Substitutions in a minibinder against a cytokinin phosphoribohydrolase

The target is cytokinin riboside 5'-monophosphate phosphoribohydrolase from Robiginitomaculum sp., or possibly one domain of it.

Target sequence: MPKQRSVCVFCGSRDGTSPAYAELALQFGQEVARRKLRMVYGGGGIGLMGIAARAARRGKAQVLGIIPGFLSTDEVAFDDCELEIVDTLHERKARMAMESAGFVVLPGGIGTMEEVIEVLSWYNLGLFPMKTVFLDNNGYWDPFFALLEHSIKEGFTSESLRGQALRAQTPDKALDLLGL

The site spans two helical stretches, Pro19 to Gln30 and Ile51 to Arg58, plus nearby loops carrying Asp15, Thr17, Ile46 and Gly47. A helical minibinder of 94 residues faces it.

Starting binder: SREEIKRRGLHRARTLRLEVKELGGDASSRELLRKFRILRELLREFGDEEIERLIEEGIEEARRGIRGDPEERERIAERVYEIAERLIRRIERQ

This is the structural model for those sequences.
């Protein structure tokens, strides 16, 4: 039952402009460990993703990192976890989804946005019917949701997305929404 | 501007403090080094000898952590916490 107890996190490879982002990443990793869940993530040791993974490992959670070989230097692959090397960004995302029961999205940049949009698109195809919870406590994702809502109102995005792209302000609530 | 540089410096130093407080010896020494180097470049314009000294002490502590003595890691985190505390106070006076 490893994947039934696994959560995939998407988050930034940078720290952002406020300590609040690092604090949220720390709290998420700590809550994963407190619940005895496995964290699945991109395998990097930098930015928020490194902070979340290290917090989970300090709390003795299992961590599966999935990283393309060509990014292992730039993202400083985290070696205190189970590390799976893949060839492509596509394989990275596919493997992360296959190993997980749901997704949590912490603050992040364009790479994080690309990952979450692909996962939501896969839901529409029936490939990965798992919920996605955007986790922020200061409205970081508000502009992203405004764009998604606009696309629904303009008829390009199905209204069903409202039930699959969820929001939470704390790690505890985010994991509850995923049934973990 | 000088006020924007001060704000960015405080954010980065407070992030360093938070990381070592919460992660202790599990904080990434390579990330600490990178963040101290960013602070060095960002705050060079203040010309403050104490800020420069504290940042160089942080860089040296991070380098010790990269050299990989596990018994040193918790002590390194404690020293980096103290460095970050002093750095924050000094930046606030700018």
């Amino acid at each position: 039952m490893p994947k039934q107890r696994s959560v995939c996190v998407f988050c930034g490879s940078r720290d952002g402009t406020s300590p609040a982002y690092a604090e949220l990443a720390l709290q998420f990793g700590q809550e994963v460990a407190r619940r005895k869940l496995r964290m699945v993530y991109g395998g990097g040791g930098i930015g928020l993703m490194g902070i979340a993974a290290r917090a989970a490992r300090r709390g003795k959670a299992q961590v599966l990192g999935i990283i393309p070989g060509f990014l292992s230097t730039d993202e400083v692959a985290f070696d205190d976890c189970e590390l799976e090397i893949v060839d492509t960004l596509h394989e990275r995302k596919a493997r992360m989804a296959m190993e997980s029961a749901g997704f949590v999205v912490l603050p992040g940049g364009i790479g994080t946005m690309e990952e979450v949009i692909e996962v939501l698109s896969w839901y529409n195809l029936g490939l990965f019917p798992m919920k996605t919870v955007f986790l922020d406590n200061n409205g970081y994702w508000d502009p992203f949701f405004a764009l998604l809502e606009h696309s629904i109102k303009e008829g390009f995005t199905s209204e069903s997305l409202r039930g699959q792209a969820l929001r939470a302000q704390t790690p505890d609530k985010a994991l509850d929404l995923l049934g973990l | 501007s000088r006020e924007e540089i001060k704000r960015r410096g405080l954010h980065r130093a407070r992030t360093l403090r938070l990381e070592v407080k919460e992660l202790g010896g599990d904080a990434s020494s390579r990330e600490l080094l990178r963040k101290f180097r960013i602070l060095r470049e960002l705050l060079r314009e203040f010309g403050d000898e104490e800020i420069e000294r504290l940042i160089e002490e942080g860089i040296e502590e991070a380098r010790r952590g990269i050299r990989g003595d596990p018994e040193e890691r918790e002590r390194i985190a404690e020293r980096v916490y103290e460095i970050a505390e002093r750095l924050i106070r000094r930046i606030e006076r700018q």

All structures and binding effects here come from computation, not laboratory measurement. Each variant makes one substitution in the parent, the best design so far, and is compared with it.

In the binder's first helix, His11 rests against target Thr17 and Pro19 and hydrogen-bonds to the Thr17 backbone. Does His11 to Trp reduce affinity? Prediction: no, it raises it. Tryptophan gives up the hydrogen bond but lies across target Gly16, Thr17 and Pro19, and its broader ring probably covers this loop better. This variant becomes the parent.

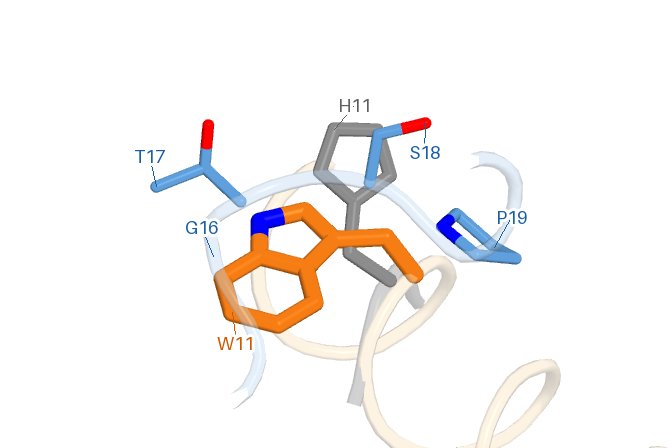
His11 to Trp beside target Gly16 to Pro19, with the old side chain gray, the new one orange and target residues blue. These views use one predicted model apiece and draw its polar contacts as dashes; only those that persist from model to model count as bonds in the text.

Binder Ala27, in a loop, only grazes target Arg54. Would the Ala27 to Glu variant lose grip? Prediction: yes, its grip would loosen sharply. No reliable bound arrangement emerges. Glutamate beside arginine looks attractive, but the loop may lack room for it.

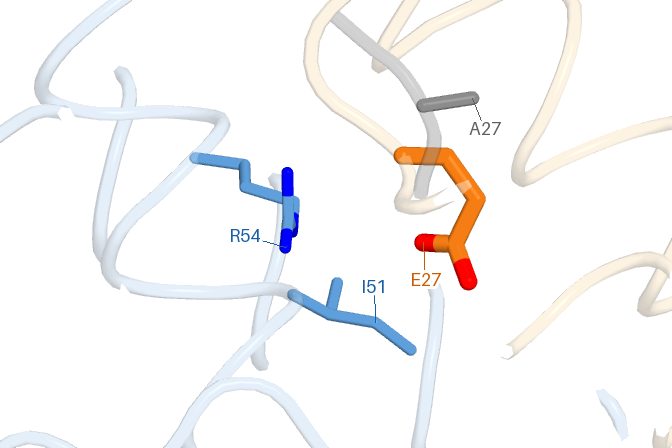
Ala27 to Glu, laid onto the parent's pose, with target Ile51 and Arg54.

Binder Arg14, in the first helix, leans on target Pro19. Is Arg14 to Glu affinity-enhancing or affinity-reducing? Prediction: enhancing. Glutamate touches the same proline, so the contacts do not explain the gain. The parent now carries Trp11 and Glu14.

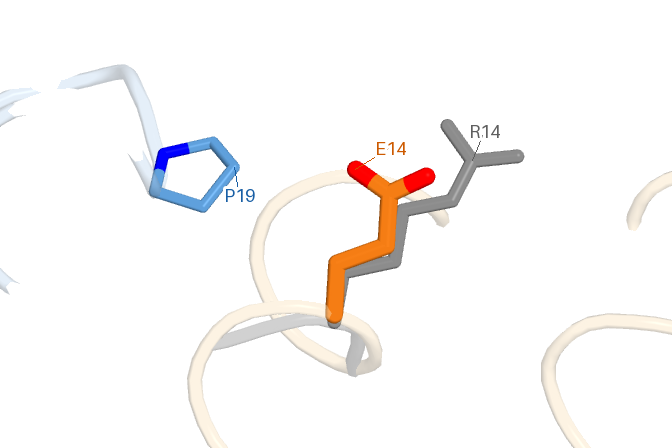
Arg14 to Glu with target Pro19.

In the second helix, binder Glu31 sits against target Ile46, near the like-charged Asp15. Does the Glu31 to Gly variant hold on more tightly? Prediction: seemingly not; its grip loosens. Glycine makes no lasting contact, and binder Arg34 loses its salt bridge to target Asp15. Lost packing and a more flexible helix probably outweigh any relief from repulsion.

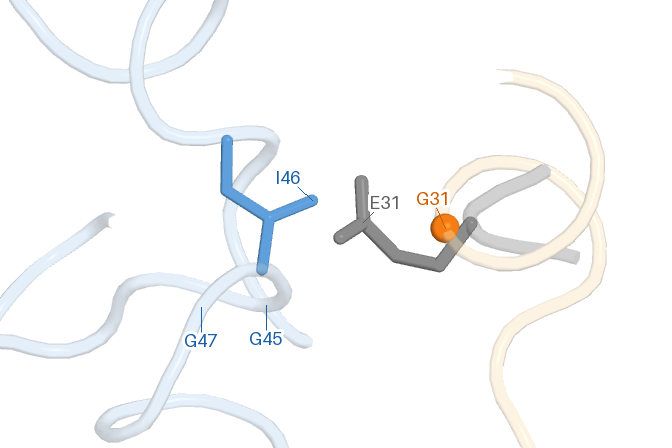
Glu31 to Gly with target Gly45, Ile46 and Gly47.

Binder Leu23, at the end of the first helix, nestles among target Leu26, Arg54 and Ala55, while its backbone hydrogen-bonds to Arg58. Does Leu23 to Met reduce affinity? Prediction: yes, greatly. The model cannot place this variant with confidence. Methionine is also hydrophobic, which suggests that leucine's compact, branched shape matters.

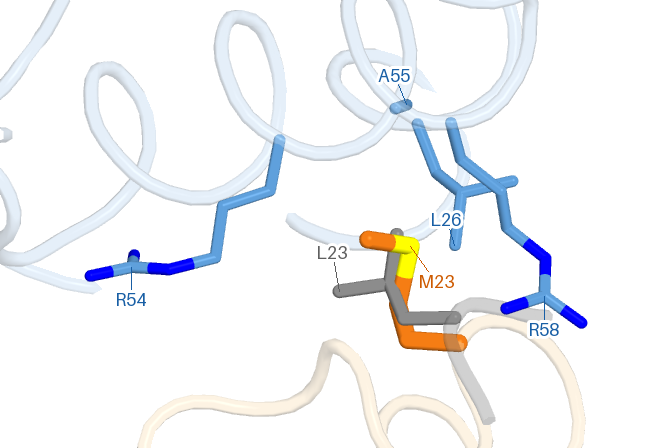
Leu23 to Met with target Leu26, Arg54, Ala55 and Arg58.

Binder Glu19, in the first helix, touches target Ile51 and lies near the negative Asp15. Would the Glu19 to Trp variant lose grip? Prediction: yes, by a wide margin. Its placement on the target becomes uncertain. A large ring might seem a natural partner for isoleucine, but it may not fit where the slender glutamate does.

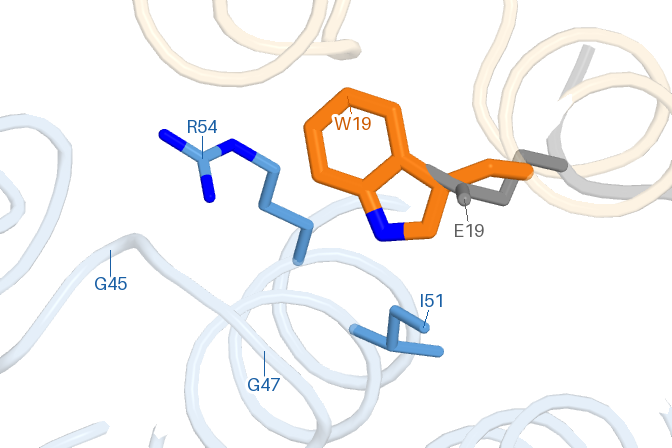
Glu19 to Trp with target Gly45, Gly47, Ile51 and Arg54.

Is binder Glu19 to Ser, a small neutral side chain at that same contact with target Ile51, enhancing or reducing? Prediction: strongly reducing. Again no dependable complex forms. Excess bulk cannot be the cause this time, and serine may be too short to reach the isoleucine.

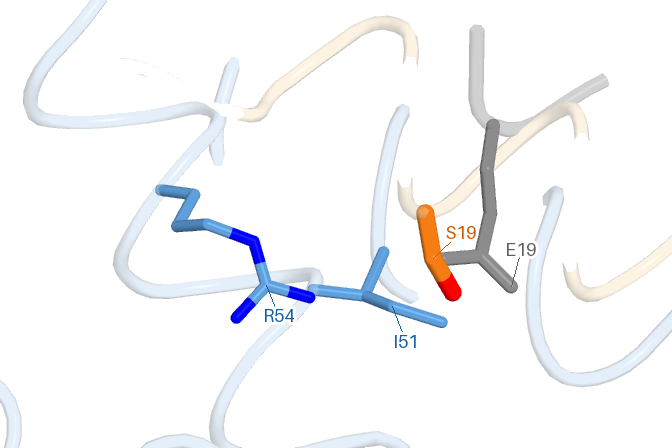
Glu19 to Ser with target Ile51 and Arg54.

Binder Asp26, in the loop after the first helix, forms a salt bridge with target Arg58 and a backbone hydrogen bond with Arg54. Does the Asp26 to Tyr variant hold on more tightly? Prediction: seemingly yes. The salt bridge goes, the backbone bond stays, and the ring lies against target Arg57 and Arg58. Aromatic rings pair well with arginine's long chain and flat charged tip, which may be worth more than an exposed ion pair. Tyr26 joins Trp11 and Glu14 in the parent.

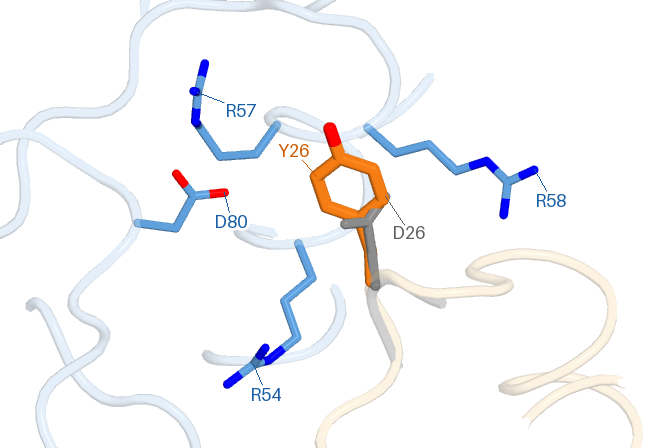
Asp26 to Tyr with target Arg54, Arg57, Arg58 and Asp80.

Binder Glu19 still rests on target Ile51, close to Asp15. Does Glu19 to Tyr reduce affinity? Prediction: yes, severely. Tyrosine keeps contact with the isoleucine, but the salt bridge from binder Arg34 to target Asp15 disappears. Touching Ile51 is apparently not enough, and the ring may disturb its neighbors.

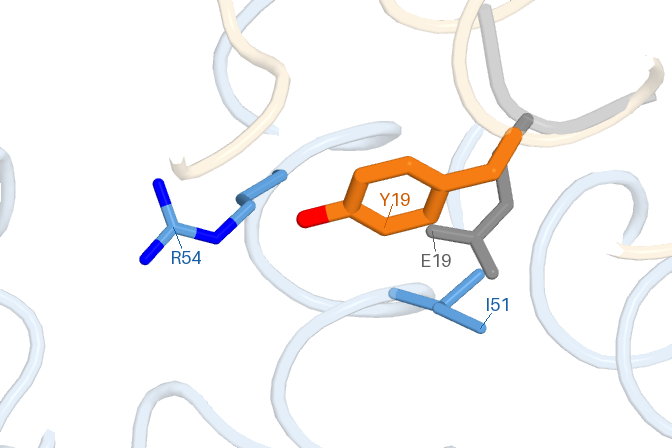
Glu19 to Tyr with target Ile51 and Arg54.

Binder Leu18, in the first helix, fits against target Ala22, Glu23 and Leu26. Would the Leu18 to Phe variant lose grip? Prediction: yes, its grip would loosen greatly. The ring meets Glu23 and Leu26 but misses Ala22, and binder Glu14 comes away from target Pro19. The extra bulk probably stops the helices from sitting flush.

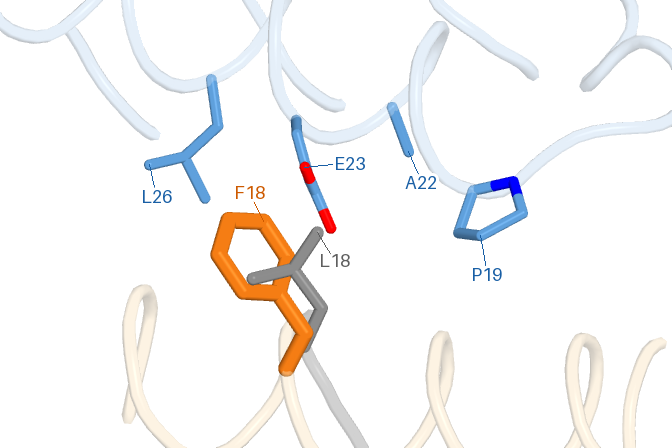
Leu18 to Phe with target Pro19, Ala22, Glu23 and Leu26.

In the current parent, binder Glu31 touches target Ile46 and hydrogen-bonds to the Gly47 backbone, with Asp15 nearby. Is Glu31 to Asp enhancing or reducing? Prediction: reducing. Aspartate keeps the same partners, so they offer no clear explanation. Like glycine, it is shorter than glutamate and less favorable in a helix, and either difference could contribute.

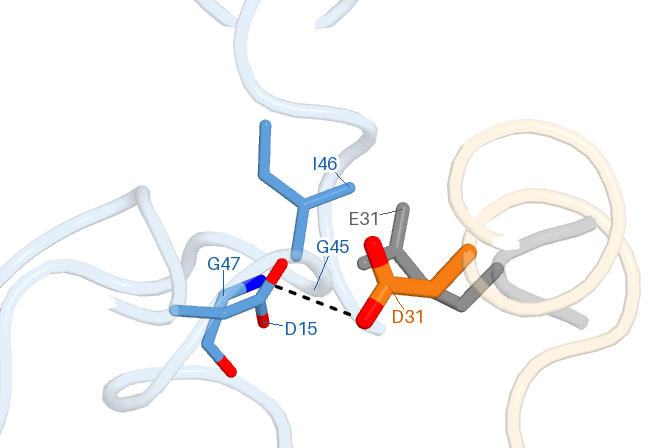
Glu31 to Asp with target Asp15, Gly45, Ile46 and Gly47.

Binder Tyr26 lies against target Arg57 and Arg58, its backbone bonded to Arg54. Does the Tyr26 to Glu variant hold on more tightly? Prediction: seemingly not; its grip loosens a great deal. Glutamate touches Arg58 without forming a salt bridge, loses the other two arginines and approaches target Asp80. Lost ring packing and charge repulsion are both plausible costs.

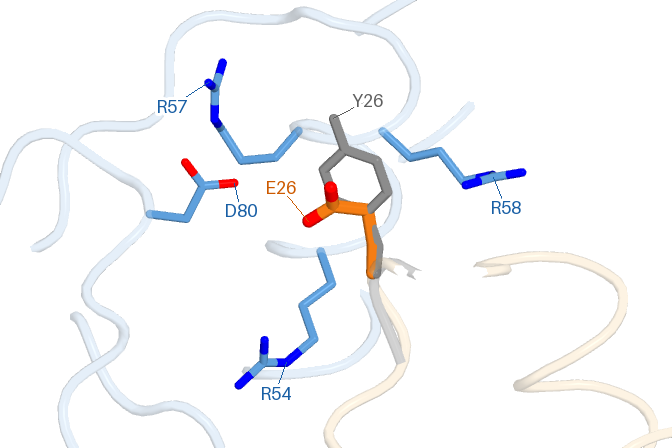
Tyr26 to Glu with target Arg54, Arg57, Arg58 and Asp80.

Does binder Glu19 to Asp, which keeps the charge but shortens the side chain resting on target Ile51, reduce affinity? Prediction: yes, drastically. Aspartate only brushes target Ala22 and Ile51. Taken with serine, tyrosine and tryptophan, this suggests that the position needs glutamate's reach and slim shape, and that charge alone is insufficient.

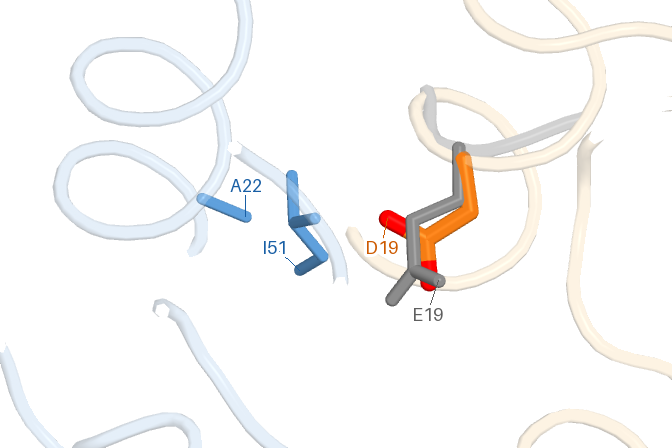
Glu19 to Asp with target Ala22 and Ile51.

Binder Leu23 occupies the space between target Leu26, Arg54 and Ala55. Would the Leu23 to Gln variant lose grip? Prediction: yes, much of it. Glutamine adds hydrogen bonds to target Arg54 and the Ile51 backbone, but no longer packs against Arg54 or Ala55. As with methionine, the likely problem is losing leucine's close fit, which polar bonds do not replace.

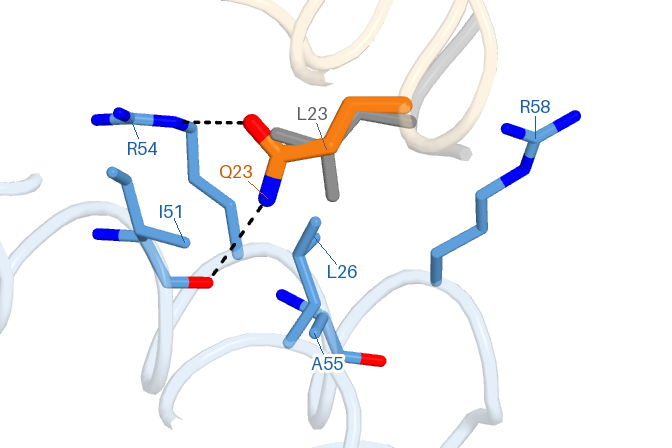
Leu23 to Gln with target Leu26, Ile51, Arg54, Ala55 and Arg58.

Binder Gly24 begins the loop and makes only glancing contact with target Arg58. Is Gly24 to Val enhancing or reducing? Prediction: heavily reducing. The binder finds no convincing position on the target. Glycines at helix ends often adopt backbone angles that valine resists, so the turn may be distorted.

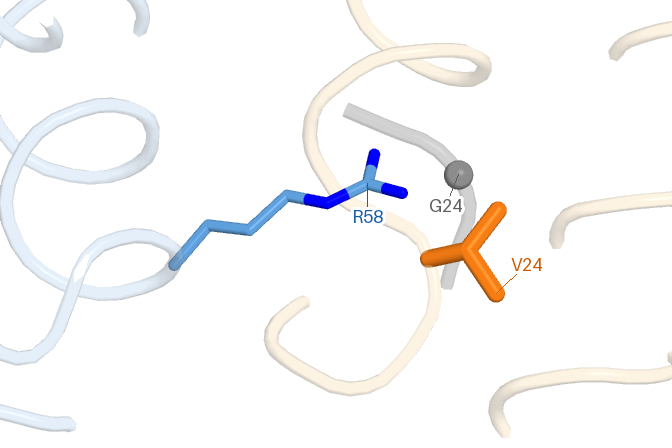
Gly24 to Val with target Arg58.

Binder Thr15, in the first helix, just skims target Ser18, Pro19 and Ala22. Does the Thr15 to Trp variant hold on more tightly? Prediction: seemingly not; its grip is far weaker. Tryptophan reaches target Asp15 and Ala22, but binder Glu14 leaves target Pro19, binder Glu19 leaves Ile51, and binder Lys35 loses its salt bridge to Asp15. The ring probably acts as a wedge.

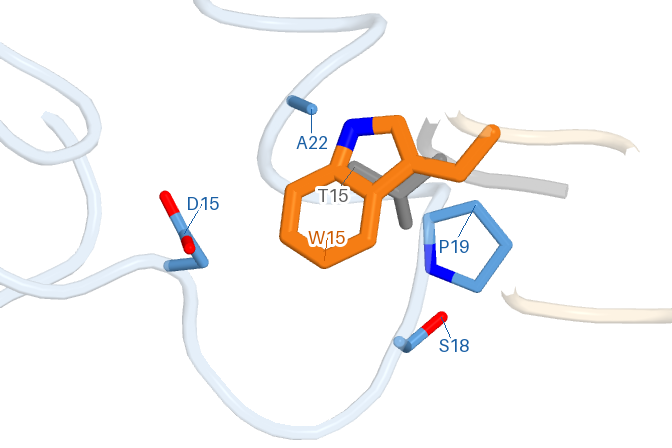
Thr15 to Trp with target Asp15, Ser18, Pro19 and Ala22.

Binder Arg34, in the second helix, forms a salt bridge with target Asp15. Does Arg34 to Phe reduce affinity? Prediction: yes, it reduces it. Phenylalanine finds no consistent partner on the target, so the ion pair appears to be lost with nothing in return.

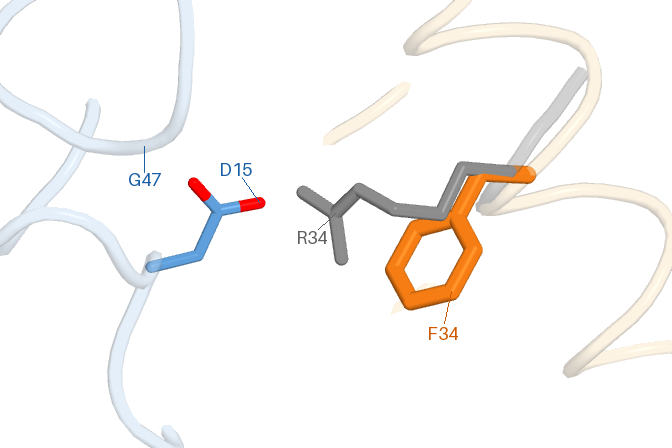
Arg34 to Phe with target Asp15 and Gly47.

The ring of binder Tyr26 rests on target Arg57 and Arg58. Would the Tyr26 to Trp variant lose grip? Prediction: no, its grip stays about the same. Tryptophan keeps both contacts and the backbone bond to target Arg54, and also reaches Phe78 and Asp80. Either ring seems to supply the useful arginine packing, with no clear benefit from the extra surface. The parent keeps tyrosine.

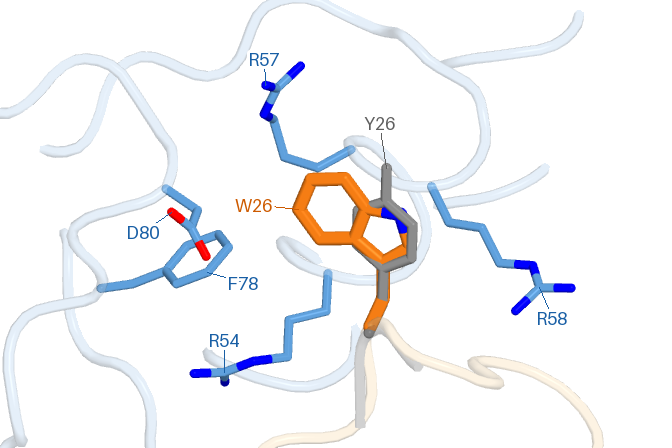
Tyr26 to Trp with target Arg54, Arg57, Arg58, Phe78 and Asp80.

The best design combines His11 to Trp, Arg14 to Glu and Asp26 to Tyr. It is predicted to bind far better than the starting binder, and its interface is modelled with confidence.

Final binder: SREEIKRRGLWRAETLRLEVKELGGYASSRELLRKFRILRELLREFGDEEIERLIEEGIEEARRGIRGDPEERERIAERVYEIAERLIRRIERQ

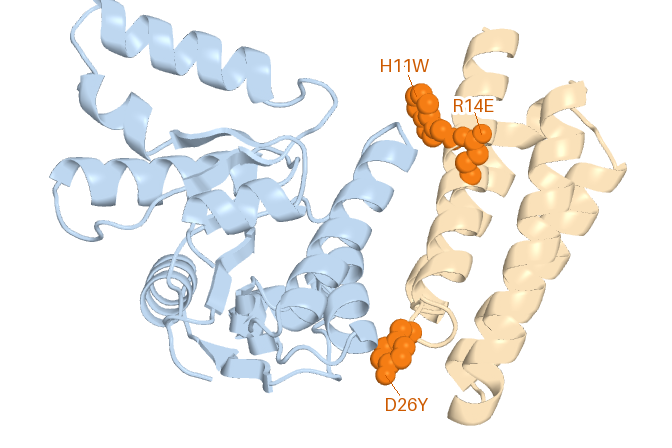
The whole final complex, with the target pale blue, the binder pale orange and side chains that differ from the start as orange spheres.

For this target, the predictions favor a closely fitted helix with an aromatic side chain toward each end of the interface: Trp at binder position 11, over target Thr17 to Pro19, and Tyr or Trp at loop position 26, against target Arg57 and Arg58. Between them, they favor leucines at binder positions 18 and 23, both meeting target Leu26, and glutamate at 19, reaching target Ile51. Glutamate is also preferred to arginine at binder position 14, for reasons that remain unclear.

On the second helix, the predictions favor binder Glu31 against target Ile46 and Gly47, and Arg34 paired with target Asp15. Binder Lys35 also pairs with Asp15, and binder Glu22 hydrogen-bonds to target Gln30 and Arg58, though neither has been varied.

The changes to avoid, by these predictions, are added bulk at binder positions 15, 18, 19, 24 and 27, shorter side chains at 19 and 31, unbranched replacements for Leu23, and an acid in place of the ring at 26.